Biochemist: A glutamate stands out among the hydrophobic residues of a helix on this target, a BMC domain-containing protein from Eubacteriales. The binder is a nanobody, numbered sequentially along its chain.

The target sequence is MGKIGNAIGVLEISYYSNTVVVVDRALKAADVDIVSFHKKLGGKLCHAVLAGGTSAVEAAIEAAVQAAETVGSDAIKVAAVINAPHPEIMKLLNMIE

The starting nanobody is QLQLVESGGGLVQPGGSLRLSCEASGFTFKNLLMGWYRQAPGKQRELVAFIIGSSGTGYADSVKGRFTISRDNAKNTVYLQMNSLRPEDTAIYYCAAYPLYSSDGYIYWGKGTPVTVSS

This is the structural model for those sequences.
Amino acid sequence: MGKIGNAIGVLEISYYSNTVVVVDRALKAADVDIVSFHKKLGGKLCHAVLAGGTSAVEAAIEAAVQAAETVGSDAIKVAAVINAPHPEIMKLLNMIE
Amino acid sequence: QLQLVESGGGLVQPGGSLRLSCEASGFTFKNLLMGWYRQAPGKQRELVAFIIGSSGTGYADSVKGRFTISRDNAKNTVYLQMNSLRPEDTAIYYCAAYPLYSSDGYIYWGKGTPVTVSS
Repeated sequence: MGKIGNAIGVLEISYYSNTVVVVDRALKAADVDIVSFHKKLGGKLCHAVLAGGTSAVEAAIEAAVQAAETVGSDAIKVAAVINAPHPEIMKLLNMIE
Repeated sequence: QLQLVESGGGLVQPGGSLRLSCEASGFTFKNLLMGWYRQAPGKQRELVAFIIGSSGTGYADSVKGRFTISRDNAKNTVYLQMNSLRPEDTAIYYCAAYPLYSSDGYIYWGKGTPVTVSS
């Protein structure tokens, strides 16, 4: 049985180096998987999508927000938890360029 | 209550340009994933473009390089700049919004703005 539950976390973080720190903390905090990751603007913005159970995704996103304070409080542009995401939204998040 | 109002549609010759606008109200705009879809007669509604955050964008292959989505959070408005228009771009264009912090999972839709590309 995979780790994908009924929730996803969406992160948009400025700079790849910040993203490595923030996502590492999120993954260590809860049982979630990275289901997509994209660098944009030459690494100036990164998008990561995490999947797991609702509690796990909430914990991972909270840990990400807390970790972002150590790299710069405005580093996170999007930090969202989406429960039971619409299938169209899952499609769109996999299309980020 | 989230409401979406499209404008900017019309009749244009092939090769022309149009800019569509969609103003959203009733929700914190920066927390919306915004998109444009279109539906031609006899076809299913299809994605044109979407934007999440400041620059998380994606496009249908048929419009890449010709259309650009952008947003102005101060005006609660998403735009679709359509260049090099072709007859096959003829459709009703719908604004769509998905609240990122909503647990209901619904996609909200505007009423649409018609675009006709014809000689």

How do they meet?

Structural biologist: The structures are computed, and every effect I describe rests on a calculated assessment of the interface, not a measurement. That glutamate, Glu88, hydrogen-bonds to the nanobody's framework Tyr37. Binder Leu47 and Phe50 cover target Leu92 and Met95. CDR2 reaches target Glu12, Lys40 and Glu97, while CDR3 lies against a strand and the start of the helix.

Biochemist: What does the mutant with Y59G in CDR2 and Y101W in CDR3 do?

Structural biologist: Predicted binding is essentially unchanged, so the starting design remains the current lead. Tyr59 only grazes target Met95 and Glu97, leaving glycine little to lose. Trp101 keeps the tyrosine's hydrogen bond to the target's Ala79 backbone and extends its packing from Ala79 and Ala80 to Val81.

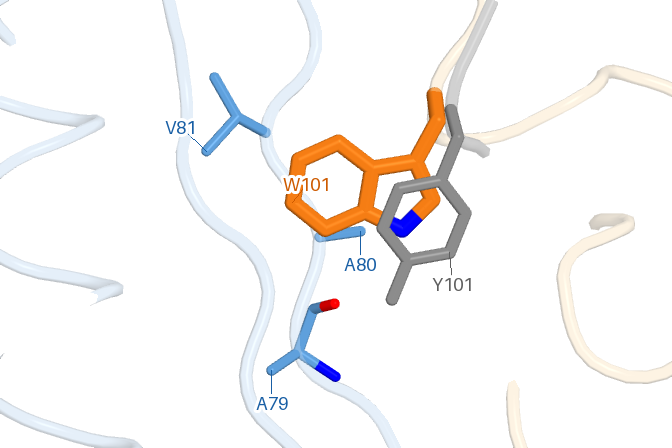
Y101W beside target Ala79, Ala80 and Val81, with the old side chain gray, the new one orange and target residues blue. Each close-up shows one of several predicted models, with close polar atoms joined by dashes; the description keeps to bonds found in a majority of the models.

Biochemist: And G53L, in CDR2?

Structural biologist: It is expected to be a weaker binder and is set aside. Glycine hardly reaches target Glu12 and Val78, whereas leucine packs against both, plus Val10 and His47. Binder Leu33 also gains contact with target Leu92. These added contacts don't explain the decline.

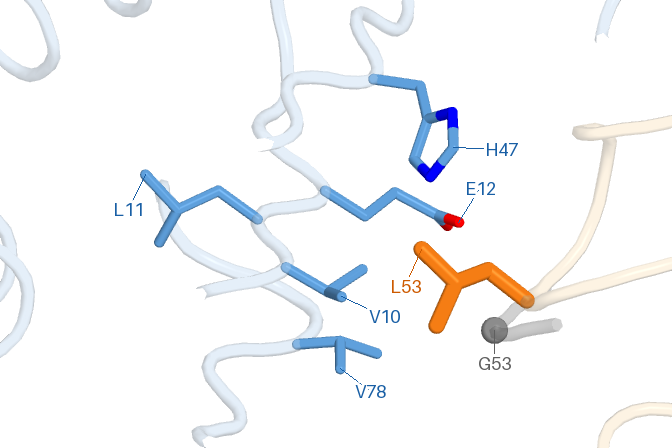
G53L with target Val10, Glu12, His47 and Val78.

Biochemist: What about I52F with Y101R?

Structural biologist: Predicted binding is sharply reduced, and no reliable complex emerges. In CDR2, Ile52 lightly touches target Val10, Glu12, His47, Leu93 and Ile96. Phenylalanine may be too bulky there, or arginine may poorly replace the ring lying on target Ala79 and Ala80. Neither is kept.

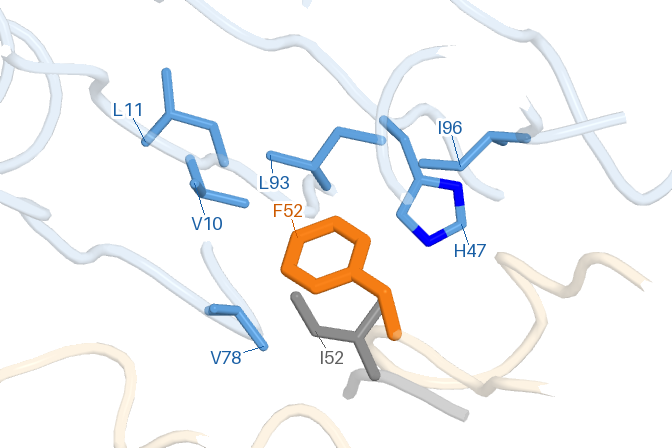
I52F among target Val10, His47, Val78, Leu93 and Ile96.

Biochemist: Suppose G53L comes with S55H and L100F.

Structural biologist: Predicted binding is improved, and this becomes the current lead. Leu53 makes the same contacts as before. His55 keeps serine's backbone hydrogen bond to target Lys40 and adds packing against Lys40 and Leu41. In CDR3, where Leu100 only skims the surface, Phe100 settles onto target Val10, Val78, Ala80 and Ile82, a hydrophobic patch suited to an aromatic ring. Since G53L alone is unfavorable, the gain seems to need at least one of its companions.

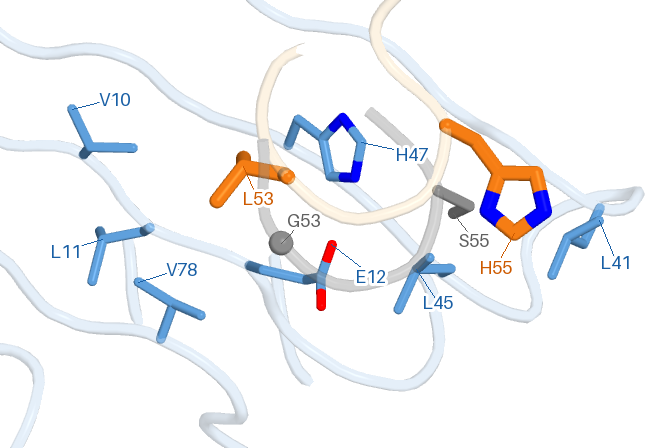
S55H and G53L with target Val10, Glu12, Leu41, Leu45, His47 and Val78.

Biochemist: How do G105W and I107S fare in CDR3?

Structural biologist: That mutant is expected to be a much weaker binder. Trp105 rests on target His86, which glycine merely brushes, but Ser107 gives up isoleucine's packing against His86 and Glu88. Binder Tyr37, Ile52 and Tyr98 lose packing too. Removing the isoleucine may loosen the interface, though the tryptophan could also be responsible.

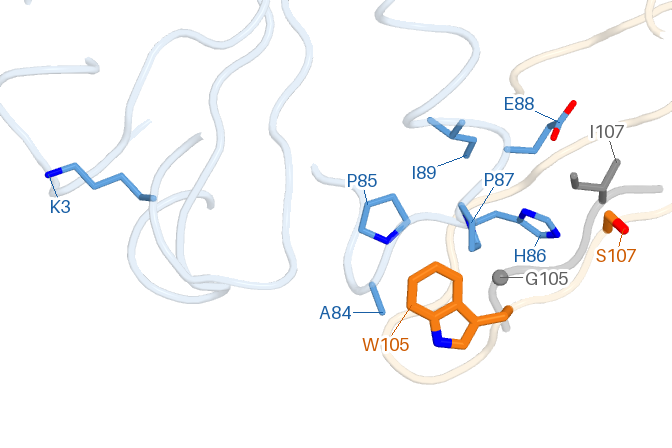
G105W and I107S near target His86, Glu88 and Ile89.

Biochemist: What happens with H55S, Y98Q and I107T?

Structural biologist: Predicted binding is greatly reduced, and the nanobody can't be placed with confidence. In the current lead, CDR3's Tyr98 lies against target Ile82, His86 and Ile89 and hydrogen-bonds to the His86 backbone. All three mutations put smaller polar side chains at packing positions, so lost coverage is plausible, but their shares are unknown.

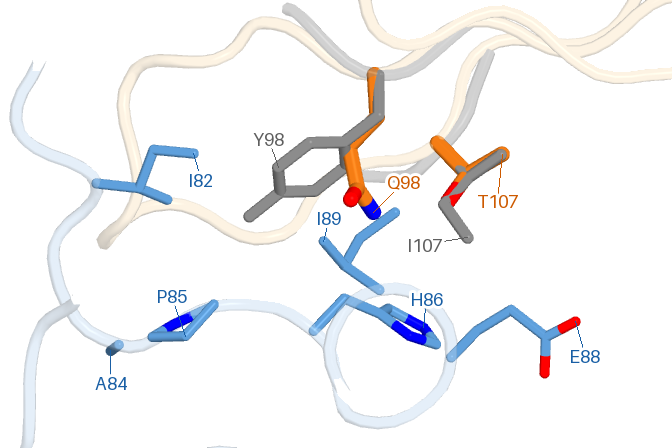
Y98Q and I107T, overlaid on the earlier design's pose, with target Ile82, His86, Glu88 and Ile89.

Biochemist: And L53G together with Y98R?

Structural biologist: A far weaker binder is expected, again without a dependable pose. Glycine removes the side chain covering target Val10 and Val78, and arginine would bring a charge beside target Ile82 and Ile89. Either could be costly.

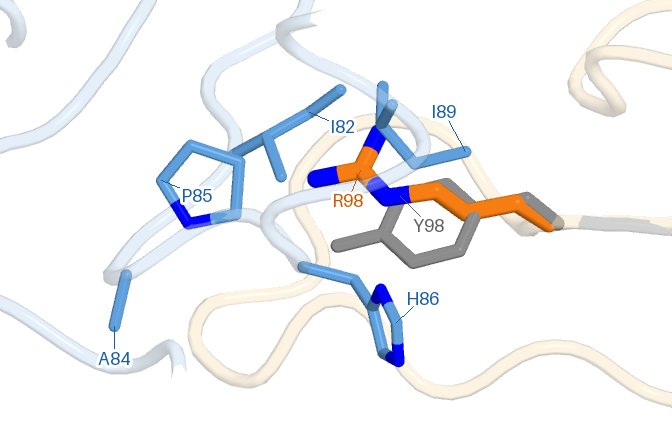
Y98R, overlaid on the earlier design's pose, with target Ile82, His86 and Ile89.

Biochemist: What of L33Y, in CDR1, with L53N?

Structural biologist: Predicted binding is severely reduced, and the mutant's placement is uncertain. Leu33 fits against target Ile89 and Leu92, where tyrosine might crowd the helix. Asparagine at 53 would offer a polar amide to the target's valines. Both explanations are inferences from the current lead.

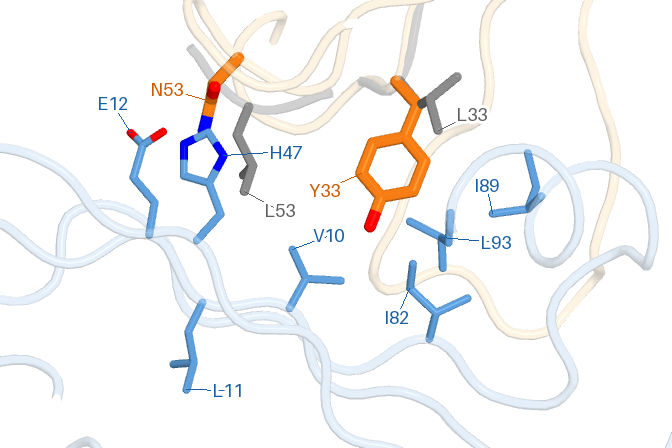
L53N and L33Y, overlaid on the earlier design's pose, with target Val10, Glu12, His47, Ile82 and Ile89.

Biochemist: What does H55S do by itself?

Structural biologist: It reduces predicted binding. Serine only grazes target Lys40 and its surroundings, losing the backbone hydrogen bond and the packing on Lys40 and Leu41. Farther away, binder Leu33 loses its packing on target Ile89, and binder Tyr98 its hold on His86. This isolates a contribution from His55, which may help seat the whole nanobody.

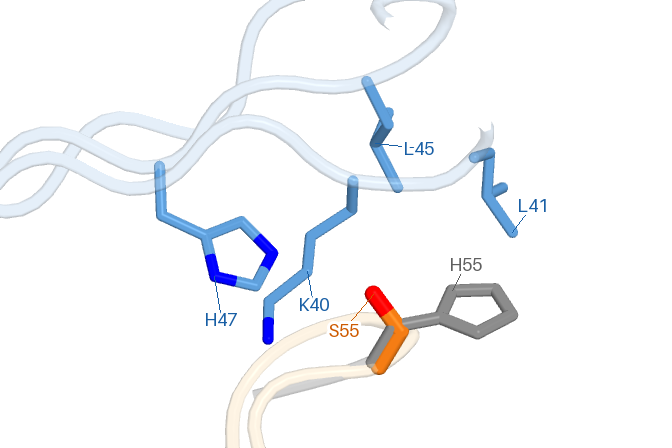
H55S beside target Lys40, Leu41, Leu45 and His47.

Biochemist: And H55M?

Structural biologist: This too is expected to be a weaker binder, so histidine stays. Methionine retains the backbone hydrogen bond and the packing against target Lys40 and Leu41, so the contacts offer no explanation. Perhaps a flat, polar ring fits better than a flexible chain.

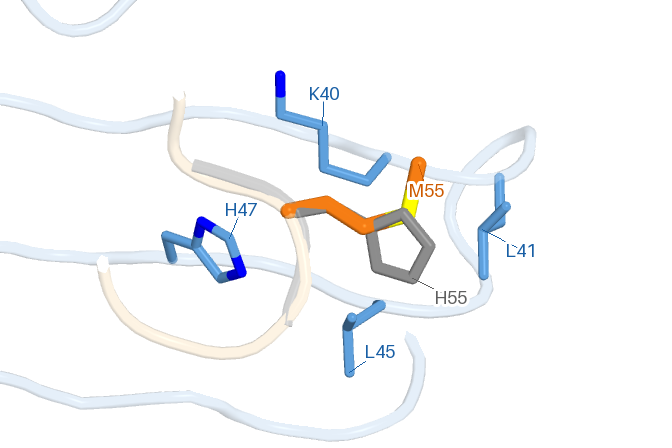
H55M beside target Lys40, Leu41, Leu45 and His47.

Biochemist: How about I107Y?

Structural biologist: Predicted binding is reduced. Tyrosine keeps contact with target His86 and Glu88 and adds Ile89, but binder Leu33 loses its packing on Ile89, as does binder Phe100 on target Ala80. The larger ring may gain its place at their expense.

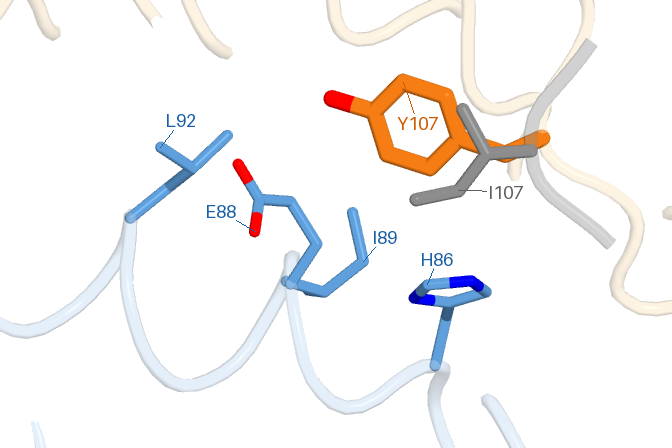
I107Y with target His86, Glu88, Ile89 and Leu92.

Biochemist: Back in CDR2, what does G58R do?

Structural biologist: It greatly reduces predicted binding, leaving no trustworthy pose. Gly58 lies just within reach of target Met95. There may be no room for arginine, or the binder's backbone may need glycine there.

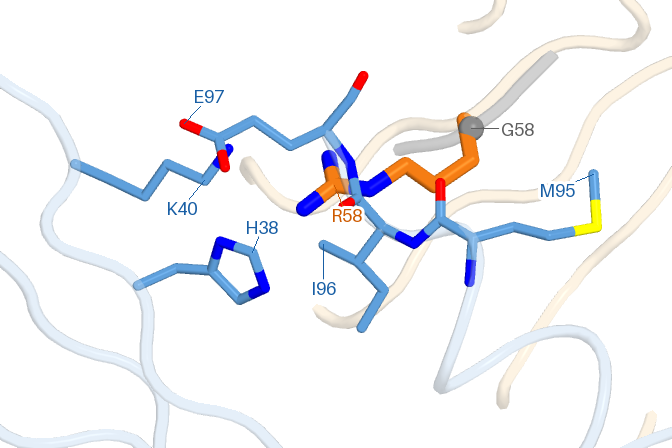
G58R, overlaid on the earlier design's pose, with target Lys40, Met95, Ile96 and Glu97.

Biochemist: And Y59R, next door?

Structural biologist: That is expected to be a stronger binder, and it becomes the current lead. Tyrosine only brushes target Met95, whereas Arg59 forms a salt bridge and a backbone hydrogen bond with Glu97, the target's last residue. Pairing a long, positive side chain with that carboxylate probably explains the gain.

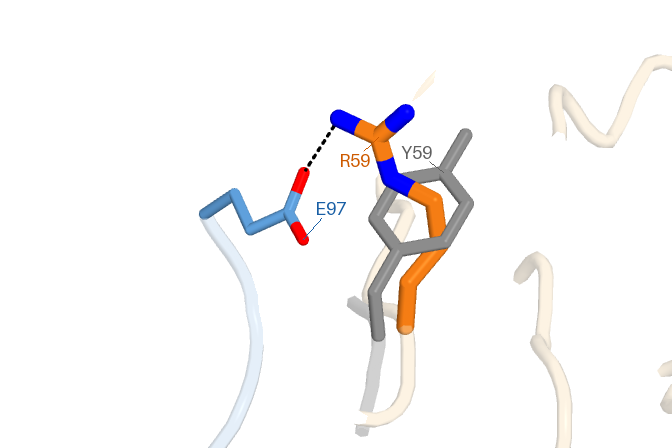
Y59R with target Glu97.

Biochemist: What about N31I in CDR1 with Y106A in CDR3?

Structural biologist: Predicted binding is improved, and both join the current lead. Asn31 scarcely meets target Val78, and Ile31, Tyr106 and Ala106 make no persistent target contact. Elsewhere, binder Ile52 gains packing on target Leu92 and Leu93. Binder Lys30 and Tyr101 lose hydrogen bonds to the target backbone at Lys77 and Ala79, and Tyr101 stops packing on Ala80. The effect may be indirect, and neither mutation can take sole credit.

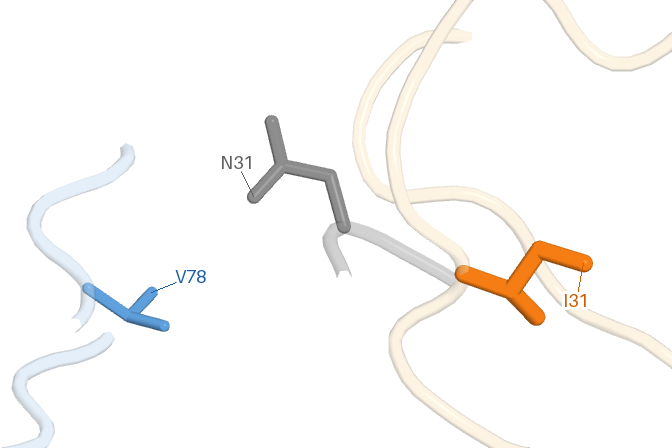
N31I near target Val78.

Biochemist: What if L53G, H55S and R59Y restore the starting CDR2?

Structural biologist: A much weaker binder is expected. Gly53 gives up leucine's packing across the target's strands. Ser55 hydrogen-bonds to target Glu12 and still meets Lys40, but loses Leu41 and Leu45, which His55 now covers. Tyr59 keeps the backbone hydrogen bond to target Glu97 without the salt bridge, although binder Lys64 forms one instead. The new contacts apparently don't compensate, and the current lead stands.

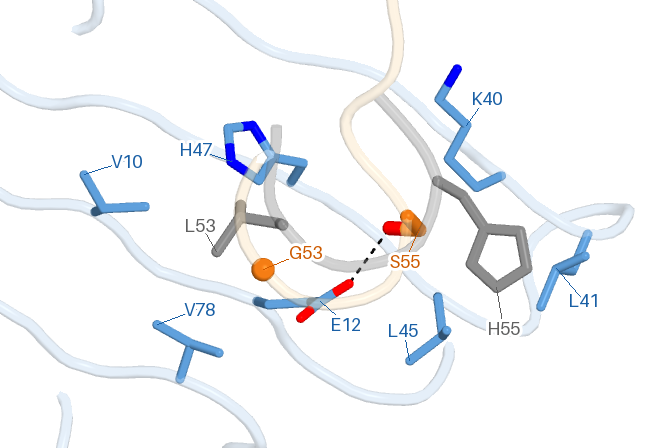
H55S and L53G with target Val10, Glu12, Lys40, Leu41, Leu45 and Val78.

Biochemist: How does S54E fare with H55S?

Structural biologist: Predicted binding is reduced. Glu54 keeps the backbone hydrogen bond to target Glu12 but loses serine's side-chain bond and brings like charges close. Ser55 again sheds histidine's packing. Because H55S is unfavorable alone in an earlier background, the glutamate's share is unclear.

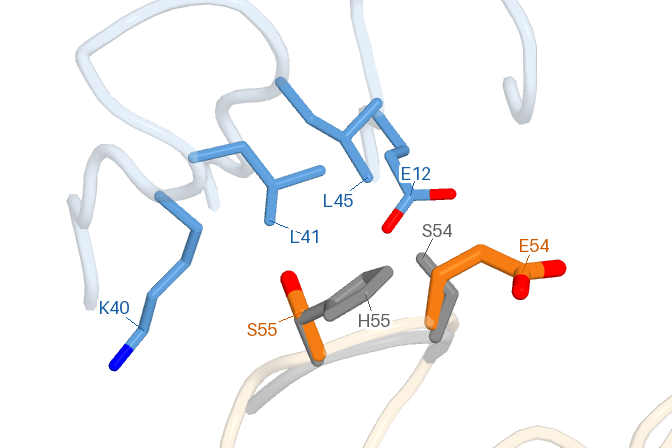
H55S and S54E with target Glu12, Lys40, Leu41 and Leu45.

Biochemist: And S54G with G105Q?

Structural biologist: The pair strongly reduces predicted binding. Gly54 loses serine's hydrogen bonding to target Glu12, Gln105 only skims the target from Ile82 to His86, and binder Ile52 loses its packing on target Leu92. Releasing Glu12 is a plausible cause, but both mutants that replace Gly105 fare badly, so that glycine may matter too.

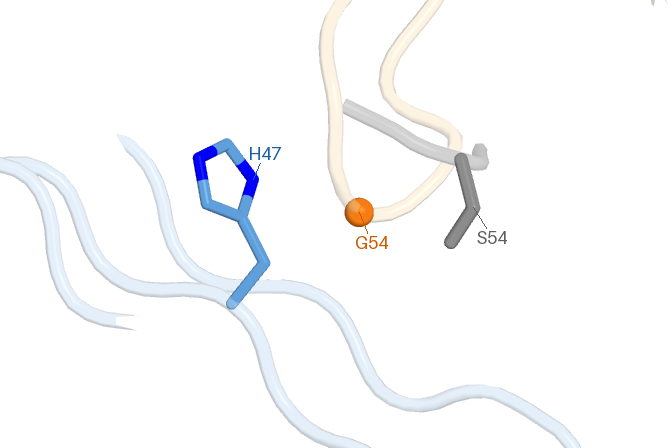
S54G near target His47, with the old binder overlaid on the new pose.

Biochemist: Which design comes out best overall?

Structural biologist: The one carrying N31I, G53L, S55H, Y59R, L100F and Y106A. It is expected to be a far stronger binder than the starting nanobody, and its interface is predicted with confidence.

Its sequence is QLQLVESGGGLVQPGGSLRLSCEASGFTFKILLMGWYRQAPGKQRELVAFIILSHGTGRADSVKGRFTISRDNAKNTVYLQMNSLRPEDTAIYYCAAYPFYSSDGAIYWGKGTPVTVSS

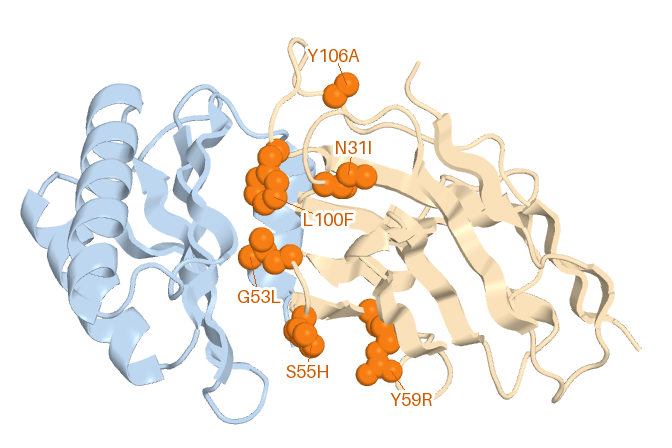
The whole final complex, with the target pale blue, the binder pale orange and side chains that differ from the start as orange spheres.

Biochemist: So what does this target want from a binder?

Structural biologist: The predictions favor broad hydrophobic coverage, with polar partners for the target's glutamates. Binder Leu33, Leu47, Phe50 and Ile52 cover the helix around target Leu92, while binder Tyr98 and Ile107 hold the region around His86. Binder Leu53 and Phe100 cover target Val10 and Val78, though their support comes only from combined mutations. Binder Tyr37 pairs with Glu88, and Ser54 with Glu12. The clearest individual preferences are histidine at 55, against target Lys40 and Leu41, and arginine at 59, facing Glu97.

The predictions disfavor arginine at 58 and tyrosine at 107. Less certainly, because those mutations come in groups, they disfavor aromatic rings at 33 and 52, glutamine or arginine at 98, small polar residues at 107, and replacing Ser54 or Gly105. Extra contact alone does not ensure better predicted binding, so each side chain is best judged alongside its neighbors.